Mutating a nanobody against a bacterial DUF2489 protein

The target is a DUF2489 domain-containing protein from bacteria, and the sequence shown may be just one domain of it.

Target sequence: MSDDAIKLATKLLESDEDYLDNVIGLWRIGNNKYEQCWDTEFHVFGVIESDTDHLPLKHVRANCSPEFLAKVDKELAETIEFYRAEVISACNTILNQLKNV

Starting nanobody (VHH): EVQLVESGGGLVQPGRSLTLSCAASGFSVSRYLMTWYRQAPGKQRELVAFIQRFKINYADSVKGRFTISRDNAKNSIYLQMNSLRPEDTALYYCAAVPILALGRKDAPEYWGQGTQVTVSS

In silico complex, binder last:
């Protein structure tokens, strides 16, 4: 749904809160729109999903020890910086497309 | 100029250990999916292990015995091979794909020449 893509892209541009959940949401939207997100404006979200499938999503974190969470949150912070330019570019492309609808 | 140079191969007895190194130049290993492959005589090439940032994976045949690691400062990856068996005998080589190209390309962009590991009594 276009409103869901606007919401998730805006969240990623505004903050790193719920980063993985928002990325996975956009990955799913891209797959629904194109059946596969390769060579689309959603591509980077598929790369991130594959790169981070070992990291806990929000609903899993309650079952994780504090020591484990400290480790995975360090990895997440580095991942966010690694993809930052590409995520910003993809989110802006998605928002611009929806403006022209 | 891009290069991948493997080293550390040799002849060892079963049950011993070896550490393989793959030194990269012309690109940063931290920006690439880095893979160890091996190919024994008369066999198809097989994936041994890969490292993609923090994600690590192993072939079932080496899981628990081999460990892949990355040293960004030395721009290198390593394969620690413990409890070596005769069936681990192969040419071992590293390969690289840019992380941001994953899903668009099926084959590694760069390959090393390989280092021979022979496990024999």
């Amino acid at each position: 749904m276009s409103d869901d893509a606007i919401k998730l892209a805006t969240k990623l541009l505004e903050s790193d809160e719920d980063y993985l959940d928002n990325v996975i949401g956009l990955w799913r939207i891209g797959n629904n729109k194109y059946e596969q997100c390769w060579d689309t404006e959603f591509h980077v979200f598929g790369v991130i999903e594959s790169d981070t499938d070992h990291l806990p999503l929000k609903h899993v974190r309650a079952n994780c020890s504090p020591e484990f969470l400290a480790k995975v949150d360090k990895e997440l912070a580095e991942t966010i910086e690694f993809y930052r330019a590409e995520v910003i570019s993809a989110c802006n492309t998605i928002l611009n497309q929806l403006k022209n609808v | 100029e891009v290069q991948l140079v493997e080293s550390g191969g040799g002849l060892v007895q079963p049950g011993r250990s070896l550490t393989l190194s793959c030194a990269a130049s012309g690109f940063s290993v931290s920006r690439y999916l880095m893979t160890w492959y091996r190919q024994a005589p008369g066999k198809q090439r097989e994936l041994v292990a890969f490292i993609q940032r923090f994600k690590i994976n192993y072939a079932d045949s080496v899981k628990g015995r081999f460990t892949i690691s990355r040293d960004n400062a030395k721009n290198s990856i390593y394969l620690q091979m413990n409890s070596l068996r005769p069936e681990d005998t192969a040419l071992y080589y590293c390969a690289a794909v840019p992380i941001l190209a994953l899903g668009r390309k099926d084959a590694p962009e760069y390959w090393g020449q390989g280092t021979q590991v022979t496990v024999s009594s």

Residues are numbered sequentially along each chain, not by an antibody scheme. The target's site spans helices and loops, mixing acidic residues such as D39, D51, D53 and E78 with the rings of H43, F82 and Y83. The nanobody meets it with three binding loops, CDR1, CDR2 and CDR3.

All structures and outcomes here come from computation, and none was measured experimentally. Each step mutates the nanobody, starting from the best design so far, and is judged against that design.

1. Problem: What does R31N/I99L/L102K/R104N, in CDR1 and CDR3, do to the starting design? Solution: Computed binding goes down sharply, and the starting design is kept. Originally, binder R31 and I99 rest against target F82, I99 also meets target Y83, the binder's L102 backbone hydrogen-bonds to target H43, and binder R104 forms a salt bridge with target D39. The mutant cannot be placed reliably, so its contacts are unknown and no single mutation can be blamed.

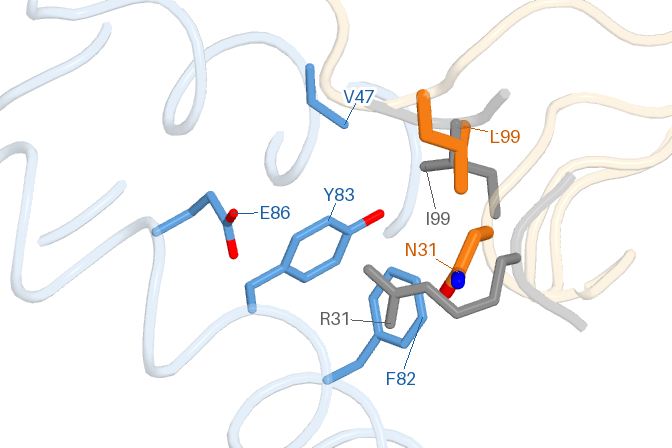
I99L and R31N are shown with target V47, F82, Y83 and E86, with old side chains gray, new ones orange and target residues blue. Each close-up shows one of several predicted models, with close polar atoms joined by dashes; the text goes by what most predictions agree on, which may be fewer bonds.

2. Problem: How does Q52M in CDR2 fare? Solution: Predicted binding is improved, and Q52M is carried forward. Glutamine both touches target D51 and hydrogen-bonds to it, while methionine keeps only the packing. A flexible, nonpolar side chain may fit this spot well enough to outweigh a hydrogen bond for which water also competes.

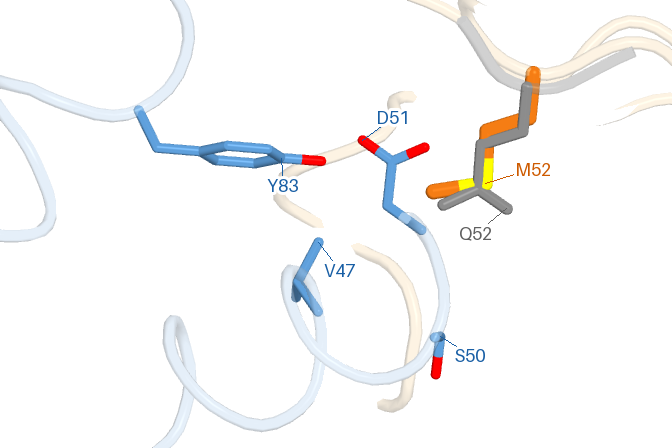
Q52M is shown with target V47, S50, D51 and Y83.

3. Problem: What follows from M52H at the same position? Solution: Predicted affinity falls steeply, so methionine stays. Binder M52 lies against target D51, whereas the histidine variant yields no trustworthy model of the complex. A rigid, polar ring may fit poorly where a pliable chain sits, though no contacts are available to confirm this.

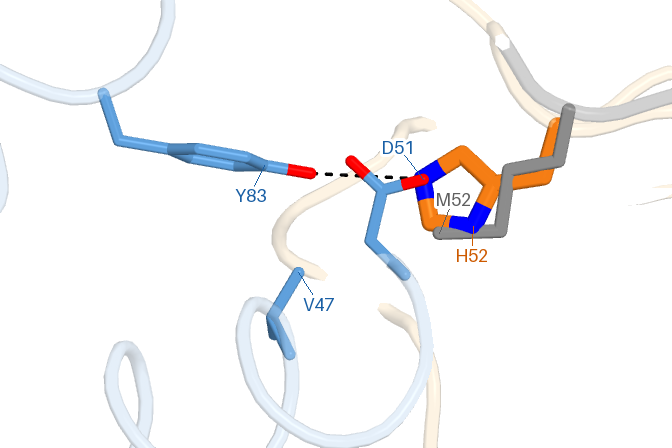
M52H is shown with target V47, D51 and Y83.

4. Problem: What is the effect of R104T in CDR3? Solution: Predicted binding is essentially unchanged, and arginine is retained. Arginine makes a salt bridge to target D39 and a hydrogen bond to target H43. Threonine touches both residues without either bond, which suggests that those bonds add little net benefit.

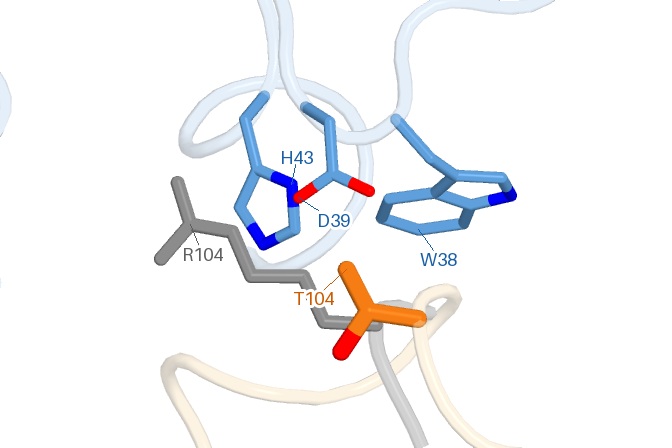
R104T is shown with target W38, D39 and H43.

5. Problem: What happens with R31Y/R53K/G103Y/P108E, spread over all three loops? Solution: Computed binding goes up, and all four mutations are carried forward. Binder Y103 packs against target W38, which glycine hardly reached. Binder Y31 keeps the contact with target F82, and position 108 has no lasting contact before or after. Binder K53 also stays on target F82, giving up arginine's salt bridge to target D51 and hydrogen bonds to target E78 and T79. The backbones of binder K53 and F54 now bond to target D51. This step alone cannot apportion the credit.

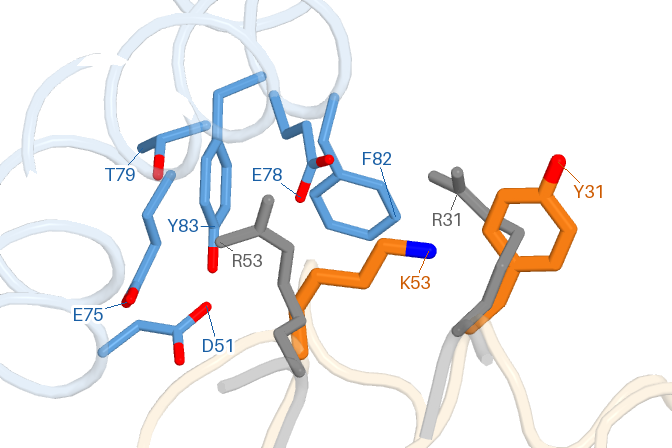
R53K and R31Y are shown with target D51, E78, T79 and F82.

6. Problem: How does the design respond to L33A in CDR1? Solution: The mutation is predicted to boost binding and joins the best design so far. Neither leucine nor alanine touches the target consistently, although binder K55 gains packing against target D53. The smaller side chain might let neighboring loops settle differently, but direct contacts do not explain the gain.

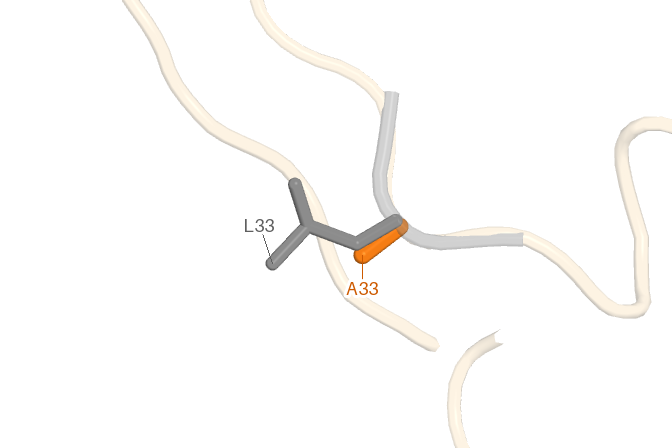
L33A is shown, with no target residue near enough to draw.

7. Problem: What does L100G in CDR3 do? Solution: Predicted binding is reduced, so leucine stays. Leucine lies against target Y83 and E86, while glycine only grazes target H43 and E86. Binder M52 and R104 pick up contacts elsewhere, but these apparently cannot offset the lost packing, or perhaps the extra flexibility that glycine gives the loop.

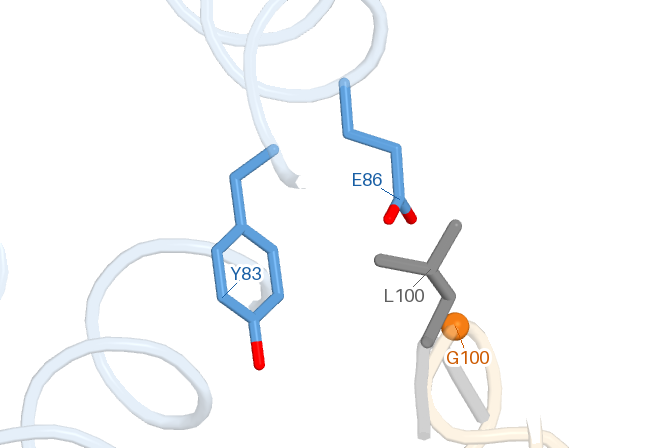
L100G is shown with target Y83 and E86.

8. Problem: What comes of Y31W in CDR1? Solution: Computed binding holds about level, and tyrosine is kept. Both rings rest on target F82, and the larger one finds no additional partner, so extra aromatic surface seems to offer little here.

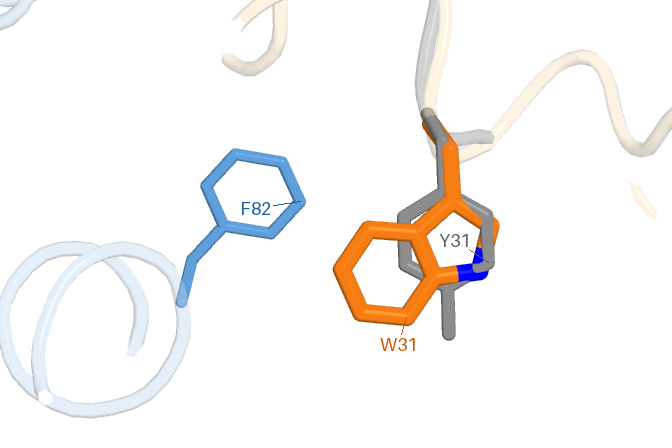
Y31W is shown with target F82.

9. Problem: How does Y103G in CDR3 compare? Solution: Predicted affinity falls, and tyrosine remains. Its packing against target W38 gives way to glancing contact with target W38, D39 and H43, and a new backbone hydrogen bond from binder L100 to target H43 does not compensate. This reversal isolates one mutation from step 5 and indicates that binder Y103 contributes.

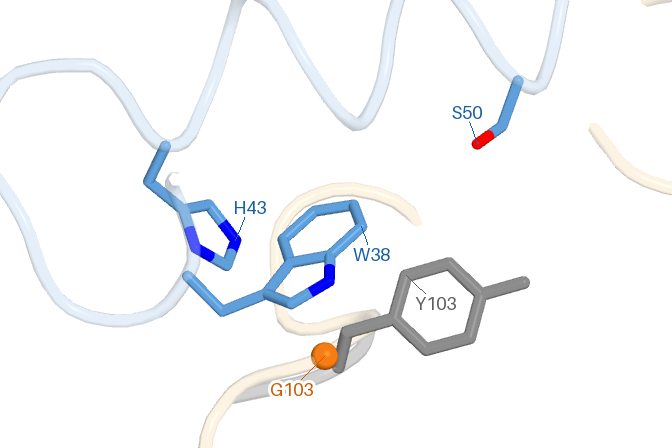
Y103G is shown with target W38, H43 and S50.

10. Problem: What results from R104S in CDR3? Solution: Predicted affinity stays about where it was, so the mutation is not adopted. Arginine, which in this design leans on target H43, gives way to a serine that hydrogen-bonds to target D39. That aspartate loses its packing with binder K105, but is also relieved of the nearby negative charge of binder D106. These changes may cancel.

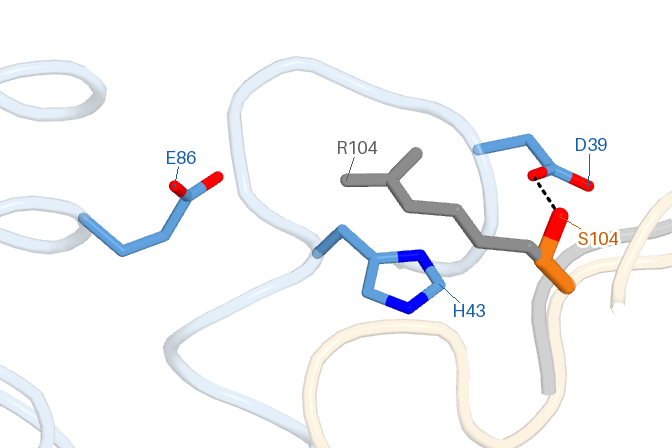
R104S is shown with target D39, H43 and E86.

11. Problem: What is the outcome of Y31G/M52Q/K53R/F54P in CDR1 and CDR2? Solution: The set is predicted to diminish binding and is dropped. Binder G31 scarcely reaches target F82. Binder P54 keeps only target E75, losing phenylalanine's packing with target D51, E78 and T79, and proline has no backbone NH to donate to D51. Binder Q52 and R53 add hydrogen bonds to target V47, S50 and T79, which seem insufficient to cover the combined losses.

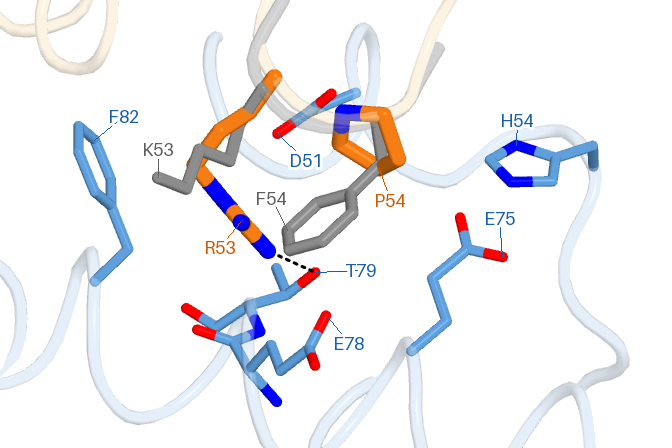
K53R and F54P are shown with target D51, E75, E78, T79 and F82.

12. Problem: How does Y103V in CDR3 fare? Solution: Computed binding goes down, leaving tyrosine in place. Valine still touches target W38, while target D39 gains a salt bridge with binder R104 and loses packing with binder K105. Together with step 9, this suggests that a broad aromatic ring serves the target's tryptophan better than a small residue can.

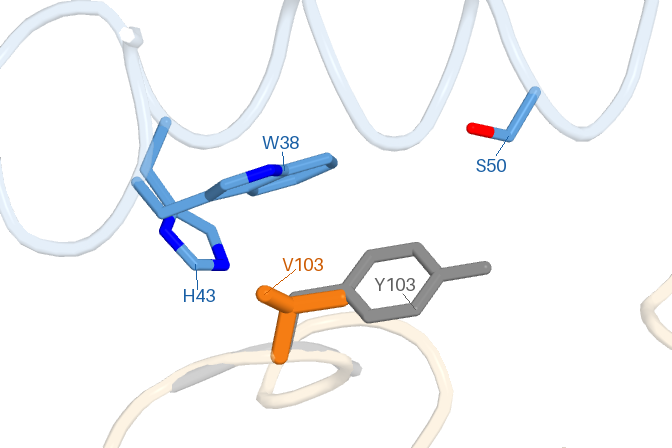
Y103V is shown with target W38, H43 and S50.

13. Problem: What does S30G/M52I/K53P/R104Y do across the three loops? Solution: Predicted binding is greatly reduced, and none of these mutations is kept. Contacts at binder positions 30 and 52 look much as before, and binder Y104 touches target D39 as well as H43. Binder P53 loses lysine's backbone hydrogen bond to target D51, while binder F54 shifts from target E75 toward F82 and Y83. Proline may distort CDR2, but its effect is not isolated.

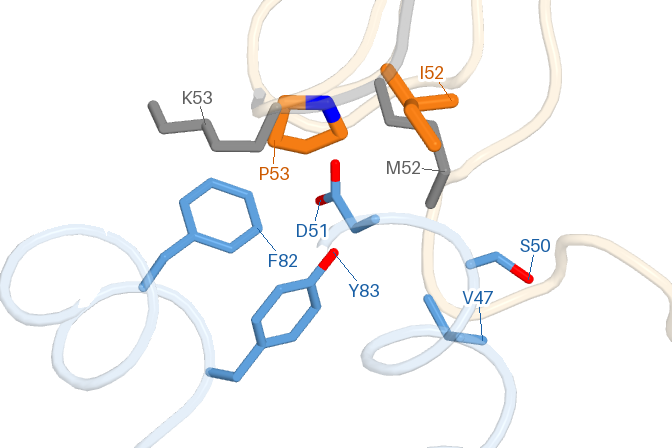
M52I and K53P are shown with target S50, D51, F82 and Y83.

14. Problem: What is the effect of A101L in CDR3? Solution: Computed binding hardly moves, and alanine stays. Either residue only brushes target H43, so the added nonpolar bulk appears to find nothing to cover.

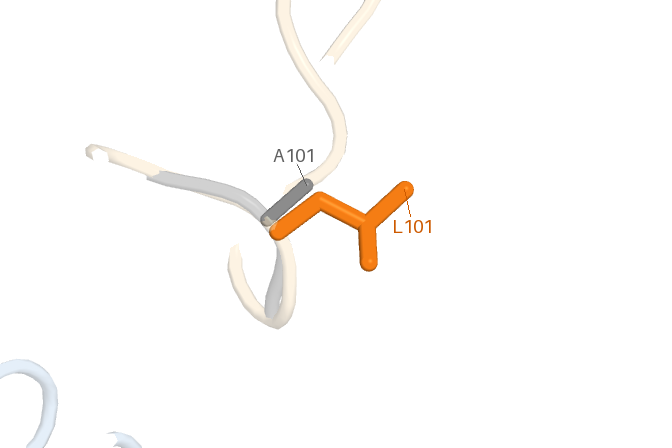
A101L is shown, with no target residue close enough to include.

15. Problem: What happens with M52K/K55A/I99L/R104Q in CDR2 and CDR3? Solution: Predicted affinity falls a long way, and the set is discarded. Binder A55 lacks lysine's salt bridge to target D53 and its packing with target D53 and H54. Binder L99 keeps target F82 but loses Y83. Binder K52 trades methionine's packing for hydrogen bonds to target S50, and binder Q104 still meets target H43. Several of these losses could contribute.

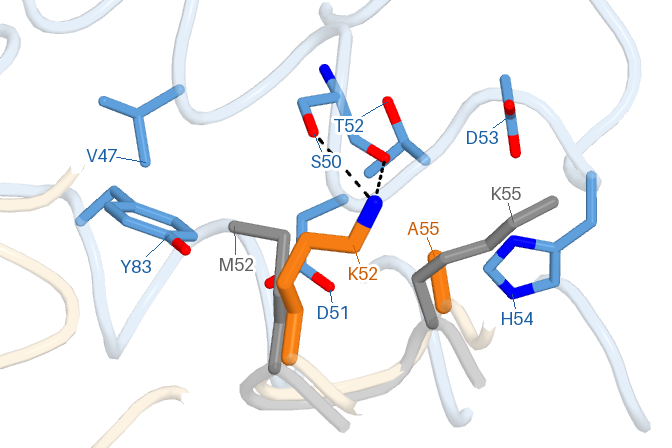
K55A and M52K are shown with target S50, D51, D53 and H54.

16. Problem: How does the design respond to F54K in CDR2? Solution: The mutation is predicted to diminish binding, so phenylalanine remains. Lysine keeps the backbone hydrogen bond to target D51 and adds a salt bridge to target E78, but it no longer packs against target D51 or T79. Even among acidic residues, a ring's broad coverage seems worth more than a complementary charge.

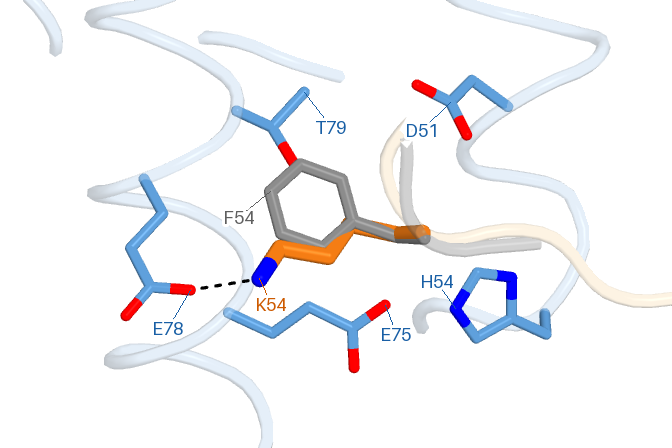
F54K is shown with target D51, H54, E75, E78 and T79.

17. Problem: What follows from Y31R in CDR1? Solution: Predicted binding is about the same, and tyrosine is retained. Arginine lies against target F82 as tyrosine does, and binder M52 gains contact with target V47. With step 8, this suggests that several large side chains serve equally here, and that R31Y probably did not drive the gain in step 5.

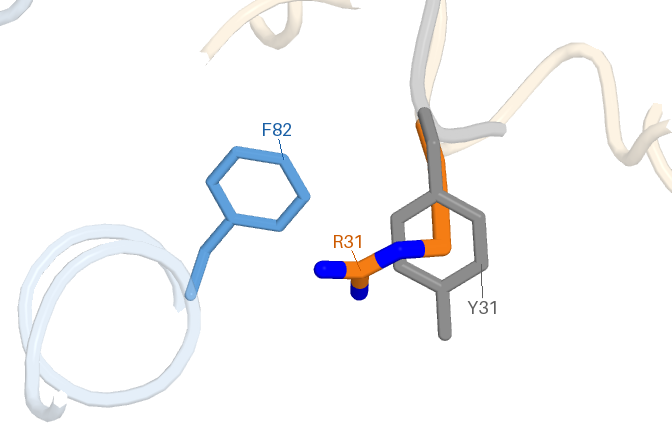
Y31R is shown with target F82.

18. Problem: What results from M52Q/K53R/F54V/Y103G in CDR2 and CDR3? Solution: Computed binding goes down sharply, and the best design so far stands. Binder Q52 and R53 gain polar contacts, including a salt bridge from R53 to target D51. However, binder V54 packs only against target E75, and binder G103 all but leaves target W38. The result agrees with steps 2 and 9, though each mutation's share is unknown.

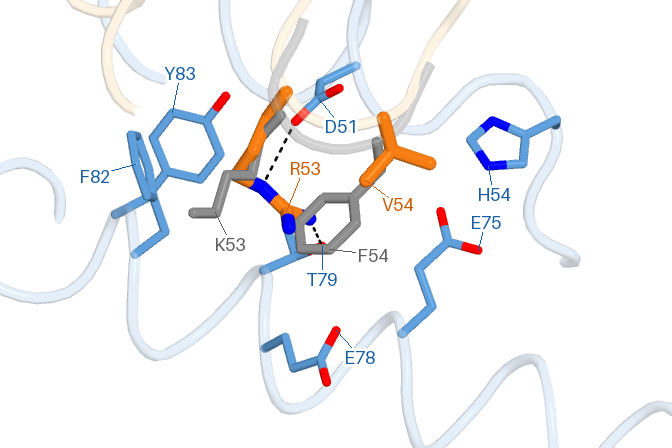
F54V and K53R are shown with target D51, E75, E78, T79 and F82.

19. Problem: How does F54W in CDR2 compare? Solution: Predicted affinity is roughly unchanged, so phenylalanine is kept. Tryptophan preserves the backbone bond to target D51 and the packing with target D51, E75 and E78. It also reaches target H54 and swaps packing for a hydrogen bond at target T79. Either aromatic ring appears to cover this patch adequately.

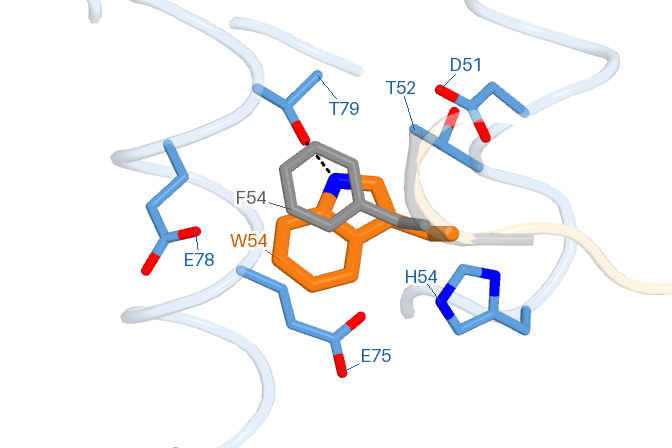
F54W is shown with target D51, H54, E75, E78 and T79.

The best design overall is the one from step 6, carrying R31Y/L33A/Q52M/R53K/G103Y/P108E. Its predicted binding is greatly improved over the start, and its interface is modelled with confidence.

Final sequence: EVQLVESGGGLVQPGRSLTLSCAASGFSVSYYAMTWYRQAPGKQRELVAFIMKFKINYADSVKGRFTISRDNAKNSIYLQMNSLRPEDTALYYCAAVPILALYRKDAEEYWGQGTQVTVSS

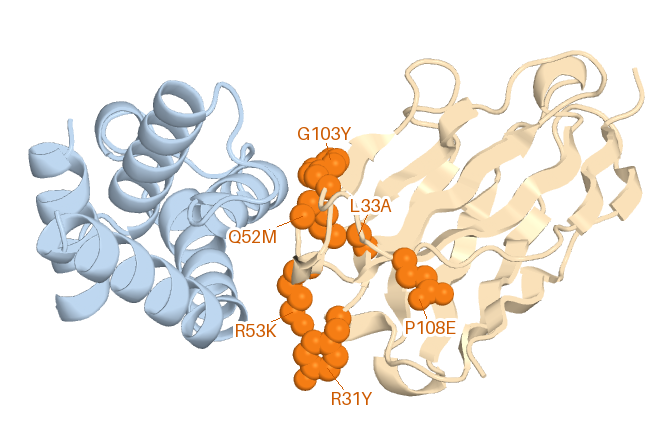
The whole final complex is shown with the target pale blue, the binder pale orange and the side chains that differ from the start as orange spheres.

Against this target, the predictions favor broad packing over added side-chain hydrogen bonds or salt bridges. In CDR2, they favor methionine at 52 against target S50 and D51, and an aromatic ring at 54 across target D51, E75, E78 and T79. The preferred design also bonds the backbone of binder residues 53 to 55 to target D51 and pairs binder K55 with target D53, although neither lysine in that stretch is tested alone.

In CDR3, the predictions favor leucine at 100 against target Y83 and E86, and tyrosine at 103 against target W38. Binder I99 covers target F82 and Y83, and the binder's L102 backbone bonds to target H43, though their separate worth is untested. In CDR1, alanine is preferred to leucine at 33. There is latitude at binder positions 31 (arginine, tyrosine or tryptophan), 101 (alanine or leucine) and 104 (arginine, threonine or serine).

The predictions argue against histidine or glutamine at binder position 52, lysine at 54, glycine at 100, and glycine or valine at 103. Proline at 53 or 54 and alanine at 55 also warrant caution, though they appear only in combinations that lower computed binding.